# Side-chain swaps in a minibinder against BetI

The target is the HTH-type transcriptional regulator BetI from Actinomycetes.

Target sequence: MTDPAKRPLNHGDGKEALLAATVRVVATKGLRGMTFRAVADQAGVNNTLIAHHFGTRDKLLAAALEWSMERSIGLANLGEYAGDPESFRSALVENVLSEPALQVFQFEMVLESSRRPDLQPAVRTLYERYVQELAHGRSDLGLSSSAGFDRAMFAALDGLVLQYLGHAITAEQLSEAVQALGAVVAAGPRG

Starting minibinder: SSSSSKFFFPRDFAYVLLILAALKAKSDKGNDKAKKIYKIAIEVLEDLSKDNPDIKEILDAFLK

Co-folded model of the target and the binder:
């Protein structure tokens, strides 16, 4: 087996490989295991080019968080494919079985942002995108909505997921709560 | 490529289930578009559950 040839870091495929590697390193080794060397080794790029491109570890983390949002699942895709069952099936499979590391990485970055100001704009954008995706999907289906309502509904869902990941609730409790939340979402802000 | 661990992603799956619960409520009130989307999504999830115990556990609880 041979290592991939090291390639110059650029704005295209080399940078993307670096950002994807950052997500994987943090998700598997934790933030303590994340160094420019570990990320460079994972990505097959020169270690010194990372510092040149991003400057600091926190700026690399922020860029990786922004990159991870482009791979986030959007509920708008479900509405767009409603008239084409095969495309809908493919989108649903992709949404359910997407990148396993992204959620862990995103939760870690949210918690770290209180001490890492460079992460805060990206964390704000992450949550704005999820709230916008929920609002878009509701609008496609003719459901009434408001920005405050949609943020509250996403916060409730995110909290349930966190409880499930922490083994504080069972799959049955998660499903029951999501059902109740879905009824609230369907009724809208004023019913 | 992204499915090497066959890892279940609770946030994205719960998000899909949330929208499906909302669609079910609209379908029960006579919305034909919601009914069609709901039916297709449930059929796909049932199919996926055959090879994924985590999906099956949550989906079975959801459909109760």
């Amino acid at each position: 087996m041979t290592d991939p040839a090291k390639r110059p870091l650029n704005h295209g495929d080399g940078k993307e490989a670096l950002l994807a590697a950052t997500v994987r390193v943090v998700a598997t080794k934790g933030l303590r295991g994340m160094t420019f060397r570990a990320v460079a080794d994972q990505a097959g790029v020169n270690n010194t080019l990372i510092a040149h491109h991003f400057g600091t570890r926190d700026k690399l983390l922020a860029a990786a968080l922004e990159w991870s949002m482009e791979r986030s699942i959007g509920l708008a895709n479900l509405g767009e494919y409603a008239g084409d069952p095969e495309s809908f099936r493919s989108a649903l499979v992709e949404n359910v079985l997407s990148e396993p590391a992204l959620q862990v990485f995103q939760f870690e970055m949210v918690l770290e942002s209180s001490r890492r100001p460079d992460l805060q704009p990206a964390v704000r954008t992450l949550y704005e995108r999820y709230v916008q995706e929920l609002a878009h999907g509701r609008s496609d289906l003719g459901l009434s909505s408001s920005a405050g309502f949609d943020r509250a509904m996403f916060a409730a869902l995110d909290g349930l997921v966190l409880q499930y990941l922490g083994h504080a609730i069972t799959a049955e409790q998660l499903s029951e709560a999501v059902q109740a939340l879905g009824a609230v979402v369907a009724a809208g802000p004023r019913g | 490529s992204s499915s090497s661990s066959k890892f279940f992603f609770p946030r994205d799956f719960a998000y899909v289930l949330l929208i499906l619960a909302a669609l079910k409520a609209k379908s029960d009130k006579g919305n034909d578009k919601a009914k069609k989307i709901y039916k297709i999504a449930i059929e796909v999830l049932e199919d996926l559950s055959k090879d994924n115990p985590d999906i099956k556990e949550i989906l079975d609880a959801f459909l109760k």

All structures and effects on binding come from computational prediction, not from measurement.

## R11S and D47W

Problem: Binder Arg11 forms a salt bridge with target Asp158, hydrogen-bonds to Gln106 and lies against Phe107 and Tyr130. Binder Asp47 pairs with target Arg89. What happens with serine and tryptophan in their places?

Solution: The variant is predicted to weaken binding and is dropped. Ser11 reaches only target Gln103 and Val161, and Trp47 finds no lasting partner. Losing both salt bridges is a likely cause.

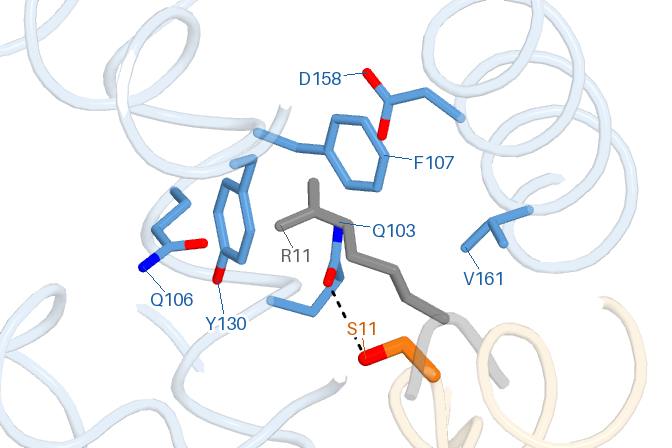
R11S near target Gln103, Gln106 and Asp158, with the old side chain gray, the new one orange and target residues blue. Only one of the repeated predictions is pictured each time, with dashes for its possible hydrogen bonds; only those that persist from model to model count as bonds in the text.

## F7L, K26N and F62E

Problem: Binder Phe7, Lys26 and Phe62 touch target Pro100, Leu143 and Gln179, respectively. How do leucine, asparagine and glutamate compare?

Solution: The swaps are computed to be unfavorable, so the parent sequence stays. Glu62 hydrogen-bonds to target Gln179, but Leu7 loses its contact and Asn26 only grazes the target. Reduced nonpolar contact may be responsible.

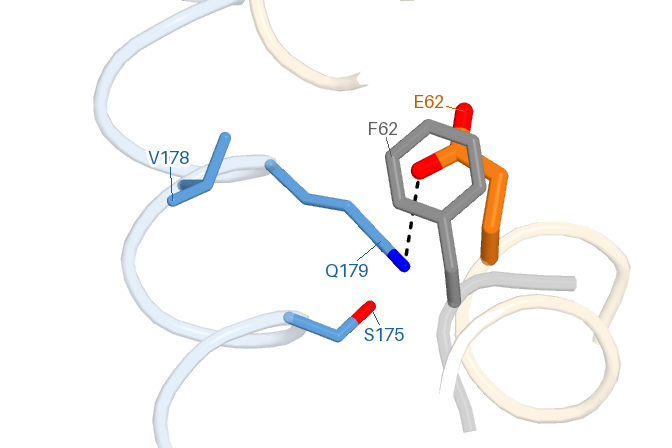
F62E beside target Ser175, Val178 and Gln179.

## I58N and A61D

Problem: Binder Ile58 rests on target Tyr164 and Ala171, and binder Ala61 on target Glu172. Do polar side chains suit these sites?

Solution: The pair is predicted to be damaging and is discarded. Asn58 makes little contact, while Asp61 brings a negative charge close to target Glu172. Lost packing and repulsion could both contribute.

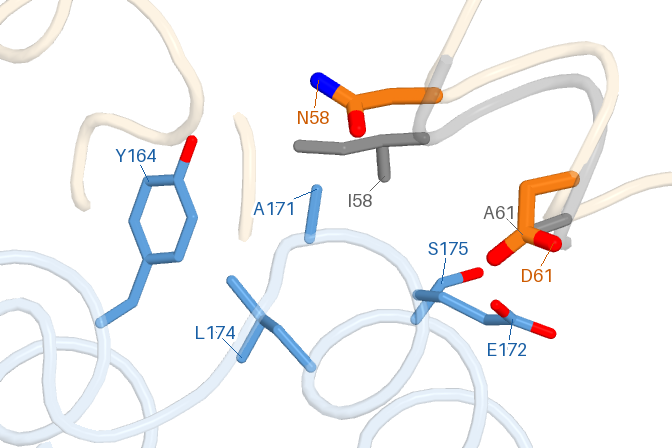
I58N and A61D near target Tyr164, Ala171 and Glu172.

## F8S, D12M and V16W

Problem: Binder Phe8 skims target Tyr164, Asp12 brushes Asn95 and its surroundings, and Val16 contacts Leu92. What follows from one smaller and two larger residues?

Solution: The variant is predicted to be tolerated, without displacing the parent sequence. Ser8 has no stable contact, Met12 meets target Asn95, and Trp16 spreads over Leu78, Phe88 and Leu92 while hydrogen-bonding to Asn95. The added contacts bring no net computed gain.

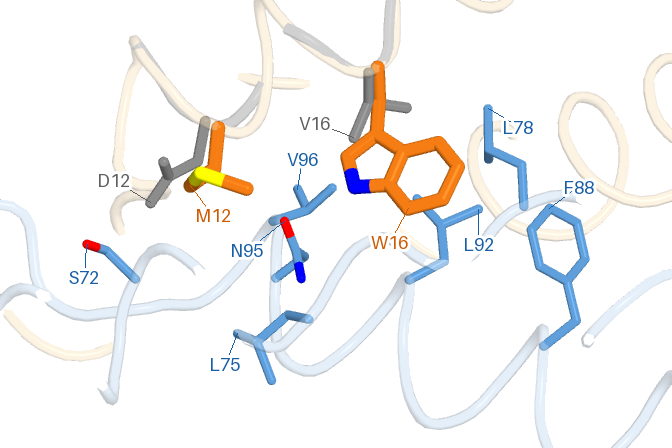
D12M and V16W among target Leu78, Phe88, Leu92 and Asn95.

## F13N and Y15N

Problem: Binder Phe13 covers target Val96. Binder Tyr15 lies among target Leu75, Leu134 and Leu157, hydrogen-bonding to the Leu134 backbone. Can asparagine replace both rings?

Solution: This change is computed to be unfavorable and is not kept. The prediction cannot place the binder reliably, so its new contacts are unknown. Small polar groups probably cover these hydrophobic surfaces poorly.

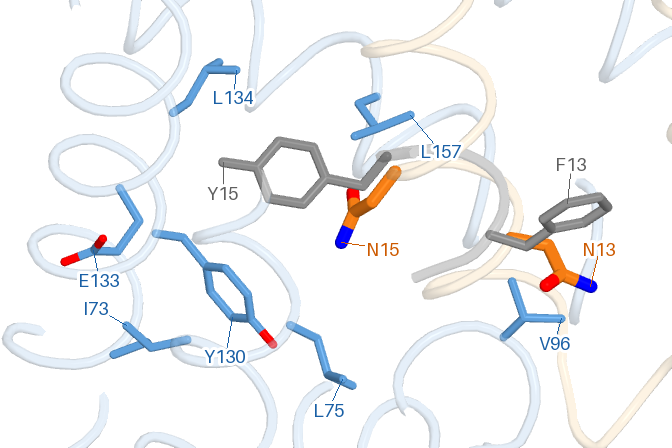
F13N and Y15N with target Leu75, Val96, Leu134 and Leu157.

## D12I and V16I

Problem: Binder Asp12 lightly touches target Ile73, Asn95, Ser98 and Tyr130, while binder Val16 meets target Leu92. What does isoleucine do at both positions?

Solution: The pair is predicted to strengthen binding and becomes the parent sequence. Ile12 settles against target Leu75, Asn95 and Gln103, and Ile16 retains Leu92. Exchanging a loosely engaged charge for nonpolar packing may help, though neither swap is tested alone.

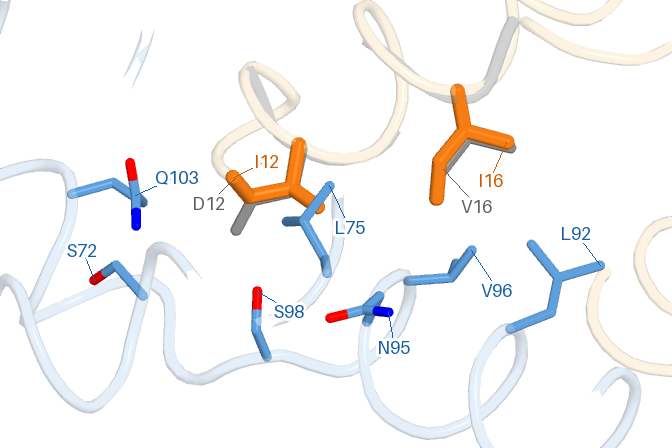
D12I and V16I near target Leu75, Leu92, Asn95 and Gln103.

## F7H, A14V and Y15I

Problem: Binder Phe7 now only grazes the target, Ala14 touches target Leu157, and Tyr15 contacts Leu75, Leu134 and Leu157. How do histidine, valine and isoleucine fare?

Solution: Together they are computed to be neutral, and the parent sequence stands. His7 hydrogen-bonds to target Tyr164 and His167, Val14 adds Val161, and Ile15 sits against Leu134 and Phe154. Gains and losses may cancel.

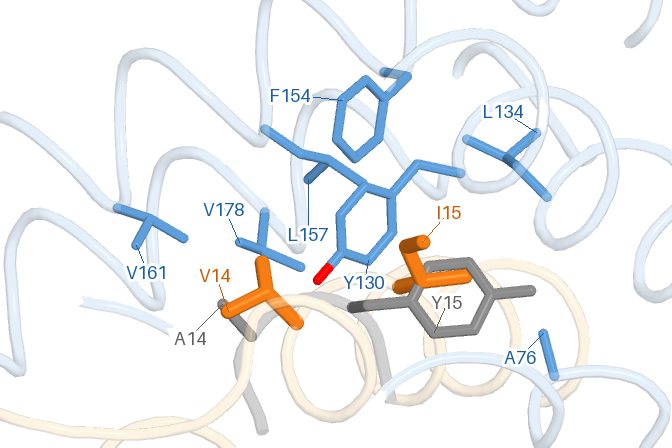
A14V and Y15I beside target Leu134, Phe154, Leu157 and Val161.

## L18I, I40M and I58V

Problem: Binder Leu18 contacts target Leu157, Leu181 and Val185. Binder Ile40 touches target Phe88, and binder Ile58 meets target Tyr164 and Leu174. Does reshaping these nonpolar residues matter?

Solution: The variant is predicted to be advantageous, and all three swaps carry forward. Ile18 lies against target Val178 and Leu181, Met40 adds Pro85, and Val58 keeps both packing partners. With the chemistry so similar, improved shape matching is a plausible explanation.

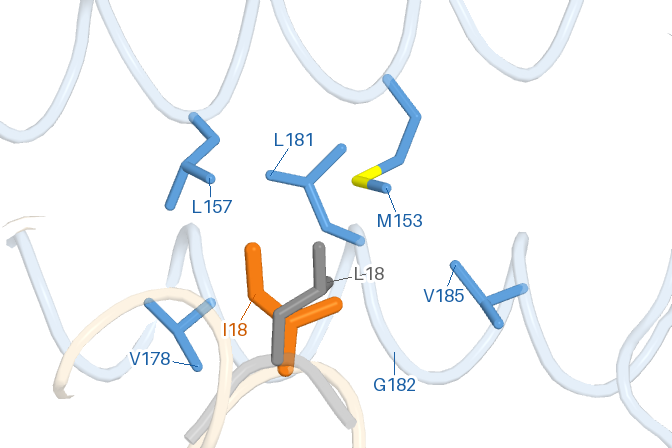
L18I among target Leu157, Val178, Leu181 and Val185.

## F8Y, I19L and A22R

Problem: Binder Phe8 touches target Pro100 and Gln103, Ile19 meets Arg138 and Leu143, and Ala22 nestles against Leu143, Gly182, Val185 and Ala186. What do tyrosine, leucine and arginine bring?

Solution: The set is predicted to weaken binding sharply and is rejected. Tyr8 retains only target Pro100, and Leu19 reaches Leu78, Arg138 and Leu141. Arg22 hydrogen-bonds to the target's Ser144 backbone but approaches the positive Arg138, so repulsion and crowding are suspects.

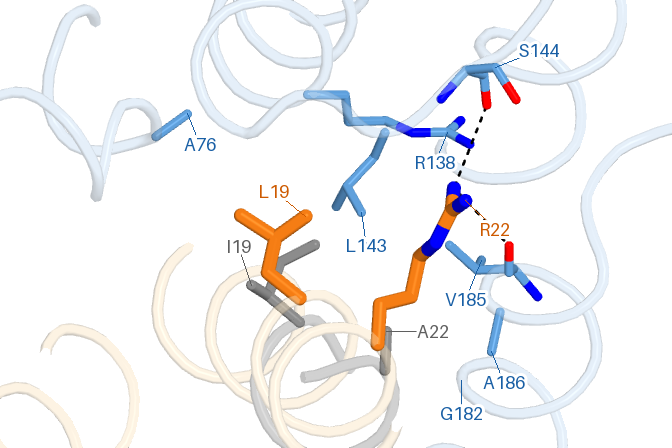
I19L and A22R near target Arg138, Leu143, Ser144 and Val185.

## F7M and A14L

Problem: Binder Phe7 now lies on target Tyr164, Leu165 and His167, while binder Ala14 skims target Leu157 and Val161. What changes with methionine and leucine?

Solution: The swaps are predicted to be tolerated, leaving the parent sequence in place. Met7 holds no lasting contact, whereas Leu14 reaches target Val161 and Leu174. One may offset the other.

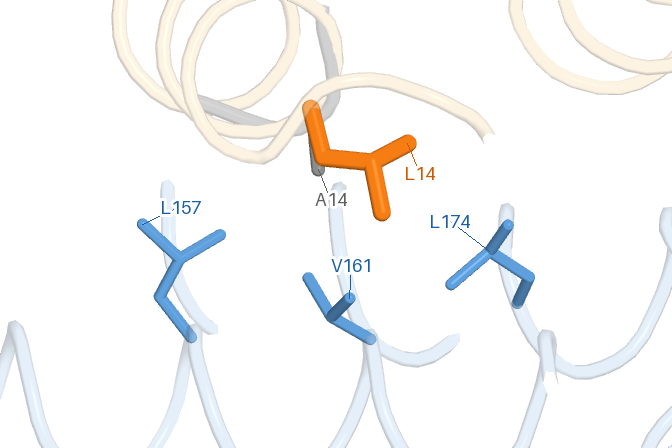
A14L beside target Leu157, Val161 and Leu174.

## F9V and E43K

Problem: Binder Phe9 contacts target Tyr164 and Leu174 and has a backbone hydrogen bond to Gln103. Binder Glu43 has no stable target partner. What comes of a smaller residue and a charge reversal?

Solution: The combination is computed to be favorable and becomes the parent sequence. Val9 keeps target Tyr164 and the Gln103 bond, and Lys43 remains unengaged. Elsewhere, binder Pro10 gains target Val96, and binder Tyr15 hydrogen-bonds to the target's Ala76 backbone. The benefit may come indirectly from this resettling.

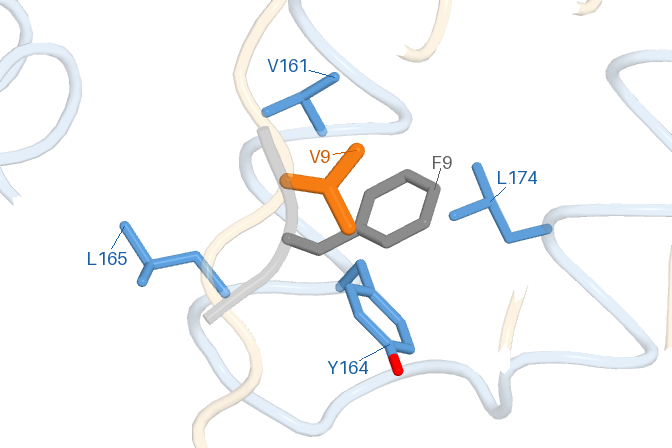
F9V near target Val161, Tyr164 and Leu174.

## S5I and I19L

Problem: Binder Ser5 makes no persistent contact, and binder Ile19 leans on target Arg138. What is the effect of isoleucine and leucine here?

Solution: The variant is computed to be neutral and is not adopted. Ile5 finds target Pro100 and Ala101, and Leu19 adds Leu78 and Leu141, but binder Val9 loses its hydrogen bond. Leucine's apparent tolerance here casts more suspicion on the swaps that accompanied it earlier, especially A22R.

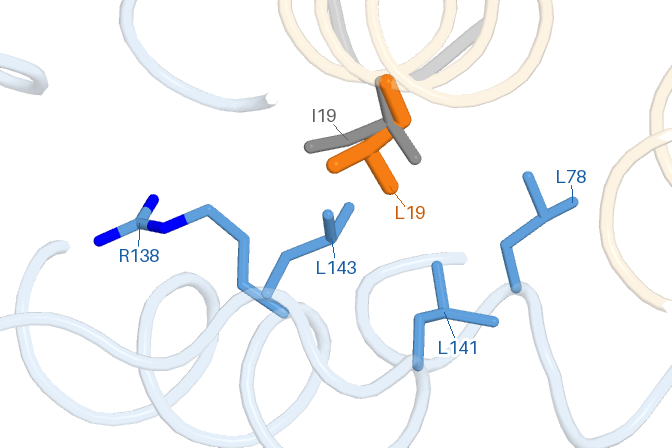
I19L among target Leu78, Arg138 and Leu141.

## F8A and Y15I

Problem: Binder Phe8 now covers target Pro100, Ala101, Val104 and Leu165. Binder Tyr15 hydrogen-bonds to the backbones of target Ala76 and Leu134. Can alanine and isoleucine stand in?

Solution: The pair is predicted to be damaging, so the parent sequence remains. Ala8 only brushes its surroundings. Ile15 contacts target Glu133, Leu134, Phe154 and Leu157 but has no hydroxyl for hydrogen bonding. Both rings were replaced in earlier neutral variants, so they may matter more in the current pose.

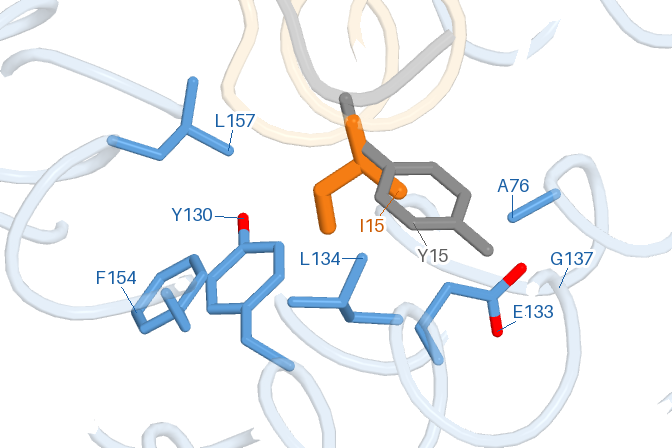
Y15I near target Ala76, Leu134, Phe154 and Leu157.

## K6R, R11Q and A22V

Problem: Binder Lys6 grazes target His167, Arg11 forms its salt bridge with Asp158, and Ala22 sits against Gly182, Val185 and Ala186. How do arginine, glutamine and valine perform?

Solution: The variant is computed to be strongly unfavorable and is dropped. Arg6 hydrogen-bonds to the target's Tyr164 backbone, Gln11 hydrogen-bonds to Tyr130 and Asp158, and Val22 adds Leu141 and Leu143. However, the salt bridge and both of binder Tyr15's hydrogen bonds disappear. Lost charge pairing and extra bulk at position 22 may outweigh the gains.

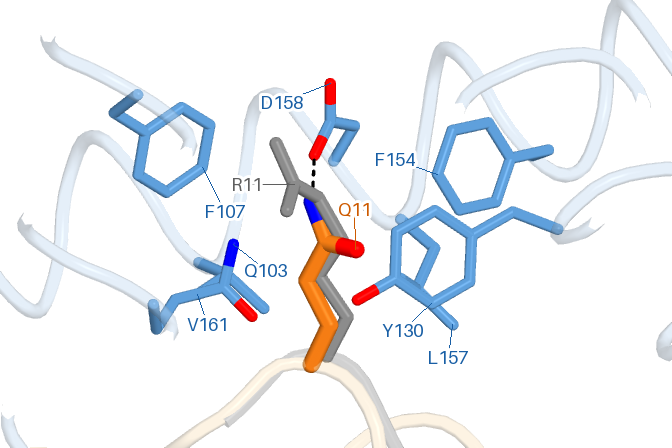
R11Q beside target Gln103, Tyr130 and Asp158.

## L17I and L45V

Problem: Binder Leu17 lightly touches target Val178, and binder Leu45 rests on target Leu92. What happens with beta-branched residues at both sites?

Solution: The swaps are predicted to be severely damaging and are discarded. Ile17 gains firmer contact with target Val178, while Val45 scarcely reaches Leu92. These small shifts do not explain so large a loss. Beta-branching might disturb the binder's own helices or core.

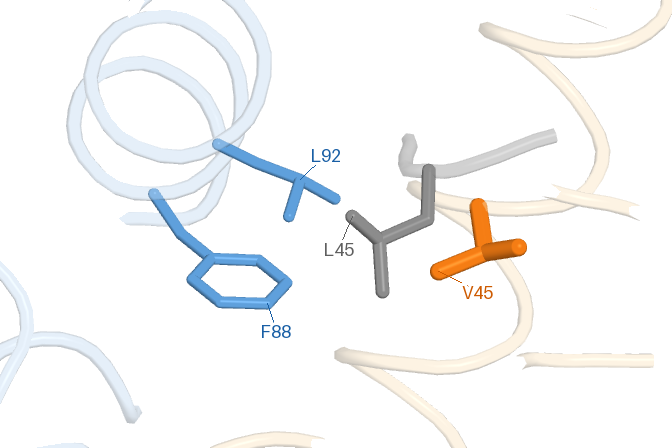
L45V near target Phe88 and Leu92.

## L20N, A25F and K26R

Problem: Binder Leu20 contacts target Leu78, Ala25 skims Ala186, and Lys26 touches Leu143 and hydrogen-bonds to the Ala186 backbone. How do asparagine, phenylalanine and arginine compare?

Solution: This set is predicted to weaken binding and is not retained. Phe25 lies on target Ala186 and Arg26 adds a hydrogen bond to the Gly142 backbone, but Asn20 largely loses Leu78. That lost hydrophobic contact is one possible cause.

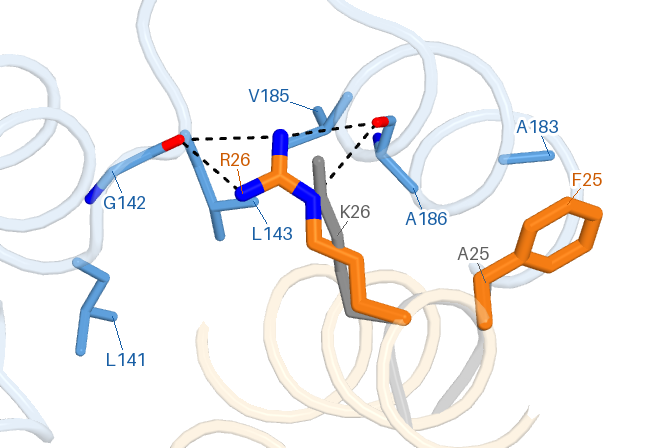
A25F and K26R near target Gly142, Leu143 and Ala186.

## F8S and Y15I

Problem: Binder Phe8 covers the target patch from Pro100 to Val104, and binder Tyr15 bonds to the backbones of target Ala76 and Leu134. What if serine accompanies isoleucine?

Solution: The pair is computed to be highly unfavorable, and the parent sequence holds. Ser8 touches only target Pro100, and Ile15 again lacks the hydrogen bonds. Only position 8 separates this from the milder F8A and Y15I variant, suggesting that the patch now prefers a nonpolar partner.

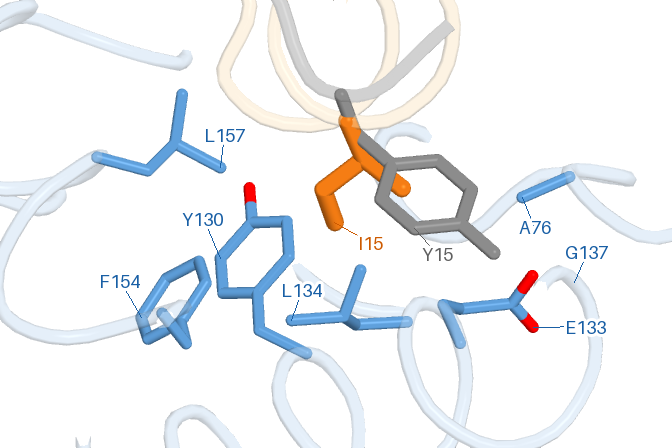
Y15I with target Ala76, Leu134, Phe154 and Leu157.

## R11Q and A14G

Problem: Binder Arg11 pairs with target Asp158 and hydrogen-bonds to Gln106, while binder Ala14 brushes target Leu157, Val161 and Val178. What do glutamine and glycine do?

Solution: The variant is predicted to weaken binding and is set aside. Gln11 hydrogen-bonds to target Gln103, Tyr130 and Asp158 but cannot form a salt bridge. Gly14 makes little contact and may also loosen its helix.

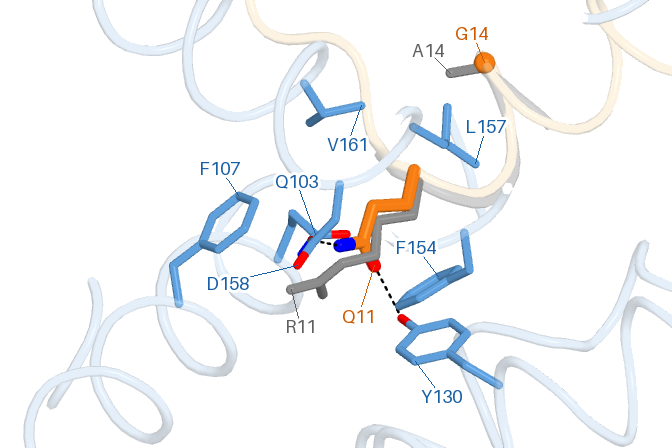
R11Q and A14G near target Gln103, Tyr130, Leu157 and Asp158.

## What BetI wants from a binder

The best design carries F9V, D12I, V16I, L18I, I40M, E43K and I58V. It is predicted to bind far better than the starting minibinder, with a confidently modelled interface.

Final sequence: SSSSSKFFVPRIFAYILIILAALKAKSDKGNDKAKKIYKMAIKVLEDLSKDNPDIKEVLDAFLK

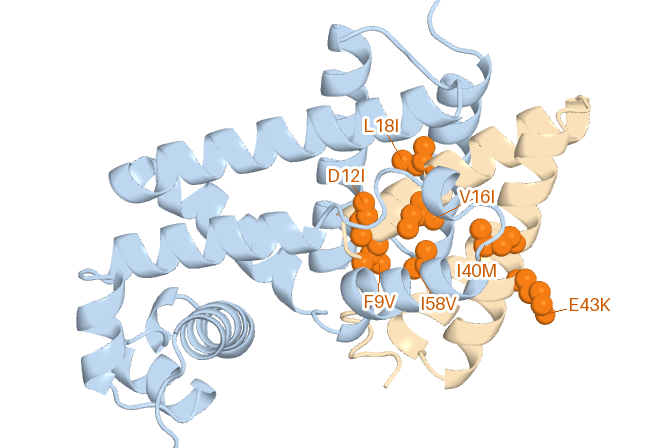
The final complex, with the target pale blue, the binder pale orange and side chains that differ from the start as orange spheres.

Because the swaps come in groups, preferences at single positions are inferences. The predictions favor a mostly hydrophobic interface with a few precise polar contacts. Chief among these is binder Arg11, paired with target Asp158: every variant replacing it is computed to be unfavorable. In the final pose, binder Tyr15 also supplies hydrogen bonds to the target backbone, and binder Phe8 covers the patch around target Pro100.

Around them, the predictions favor nonpolar binder residues of matching shape. Ile12 and Ile16 meet target Leu75, Phe13 covers Val96, Ile18 fits by Val178 and Leu181, and Leu20 touches Leu78. On the binder's other helices, Met40 lies on target Phe88, Leu45 on Leu92, and Val58 on Tyr164 and Leu174. Binder position 22 appears best left as a small alanine.

The predictions argue against small polar residues on these hydrophobic patches, negative charge beside target Glu172, positive charge beside target Arg138, and the combined L17I and L45V swaps. Extra contacts alone do not ensure a computed gain.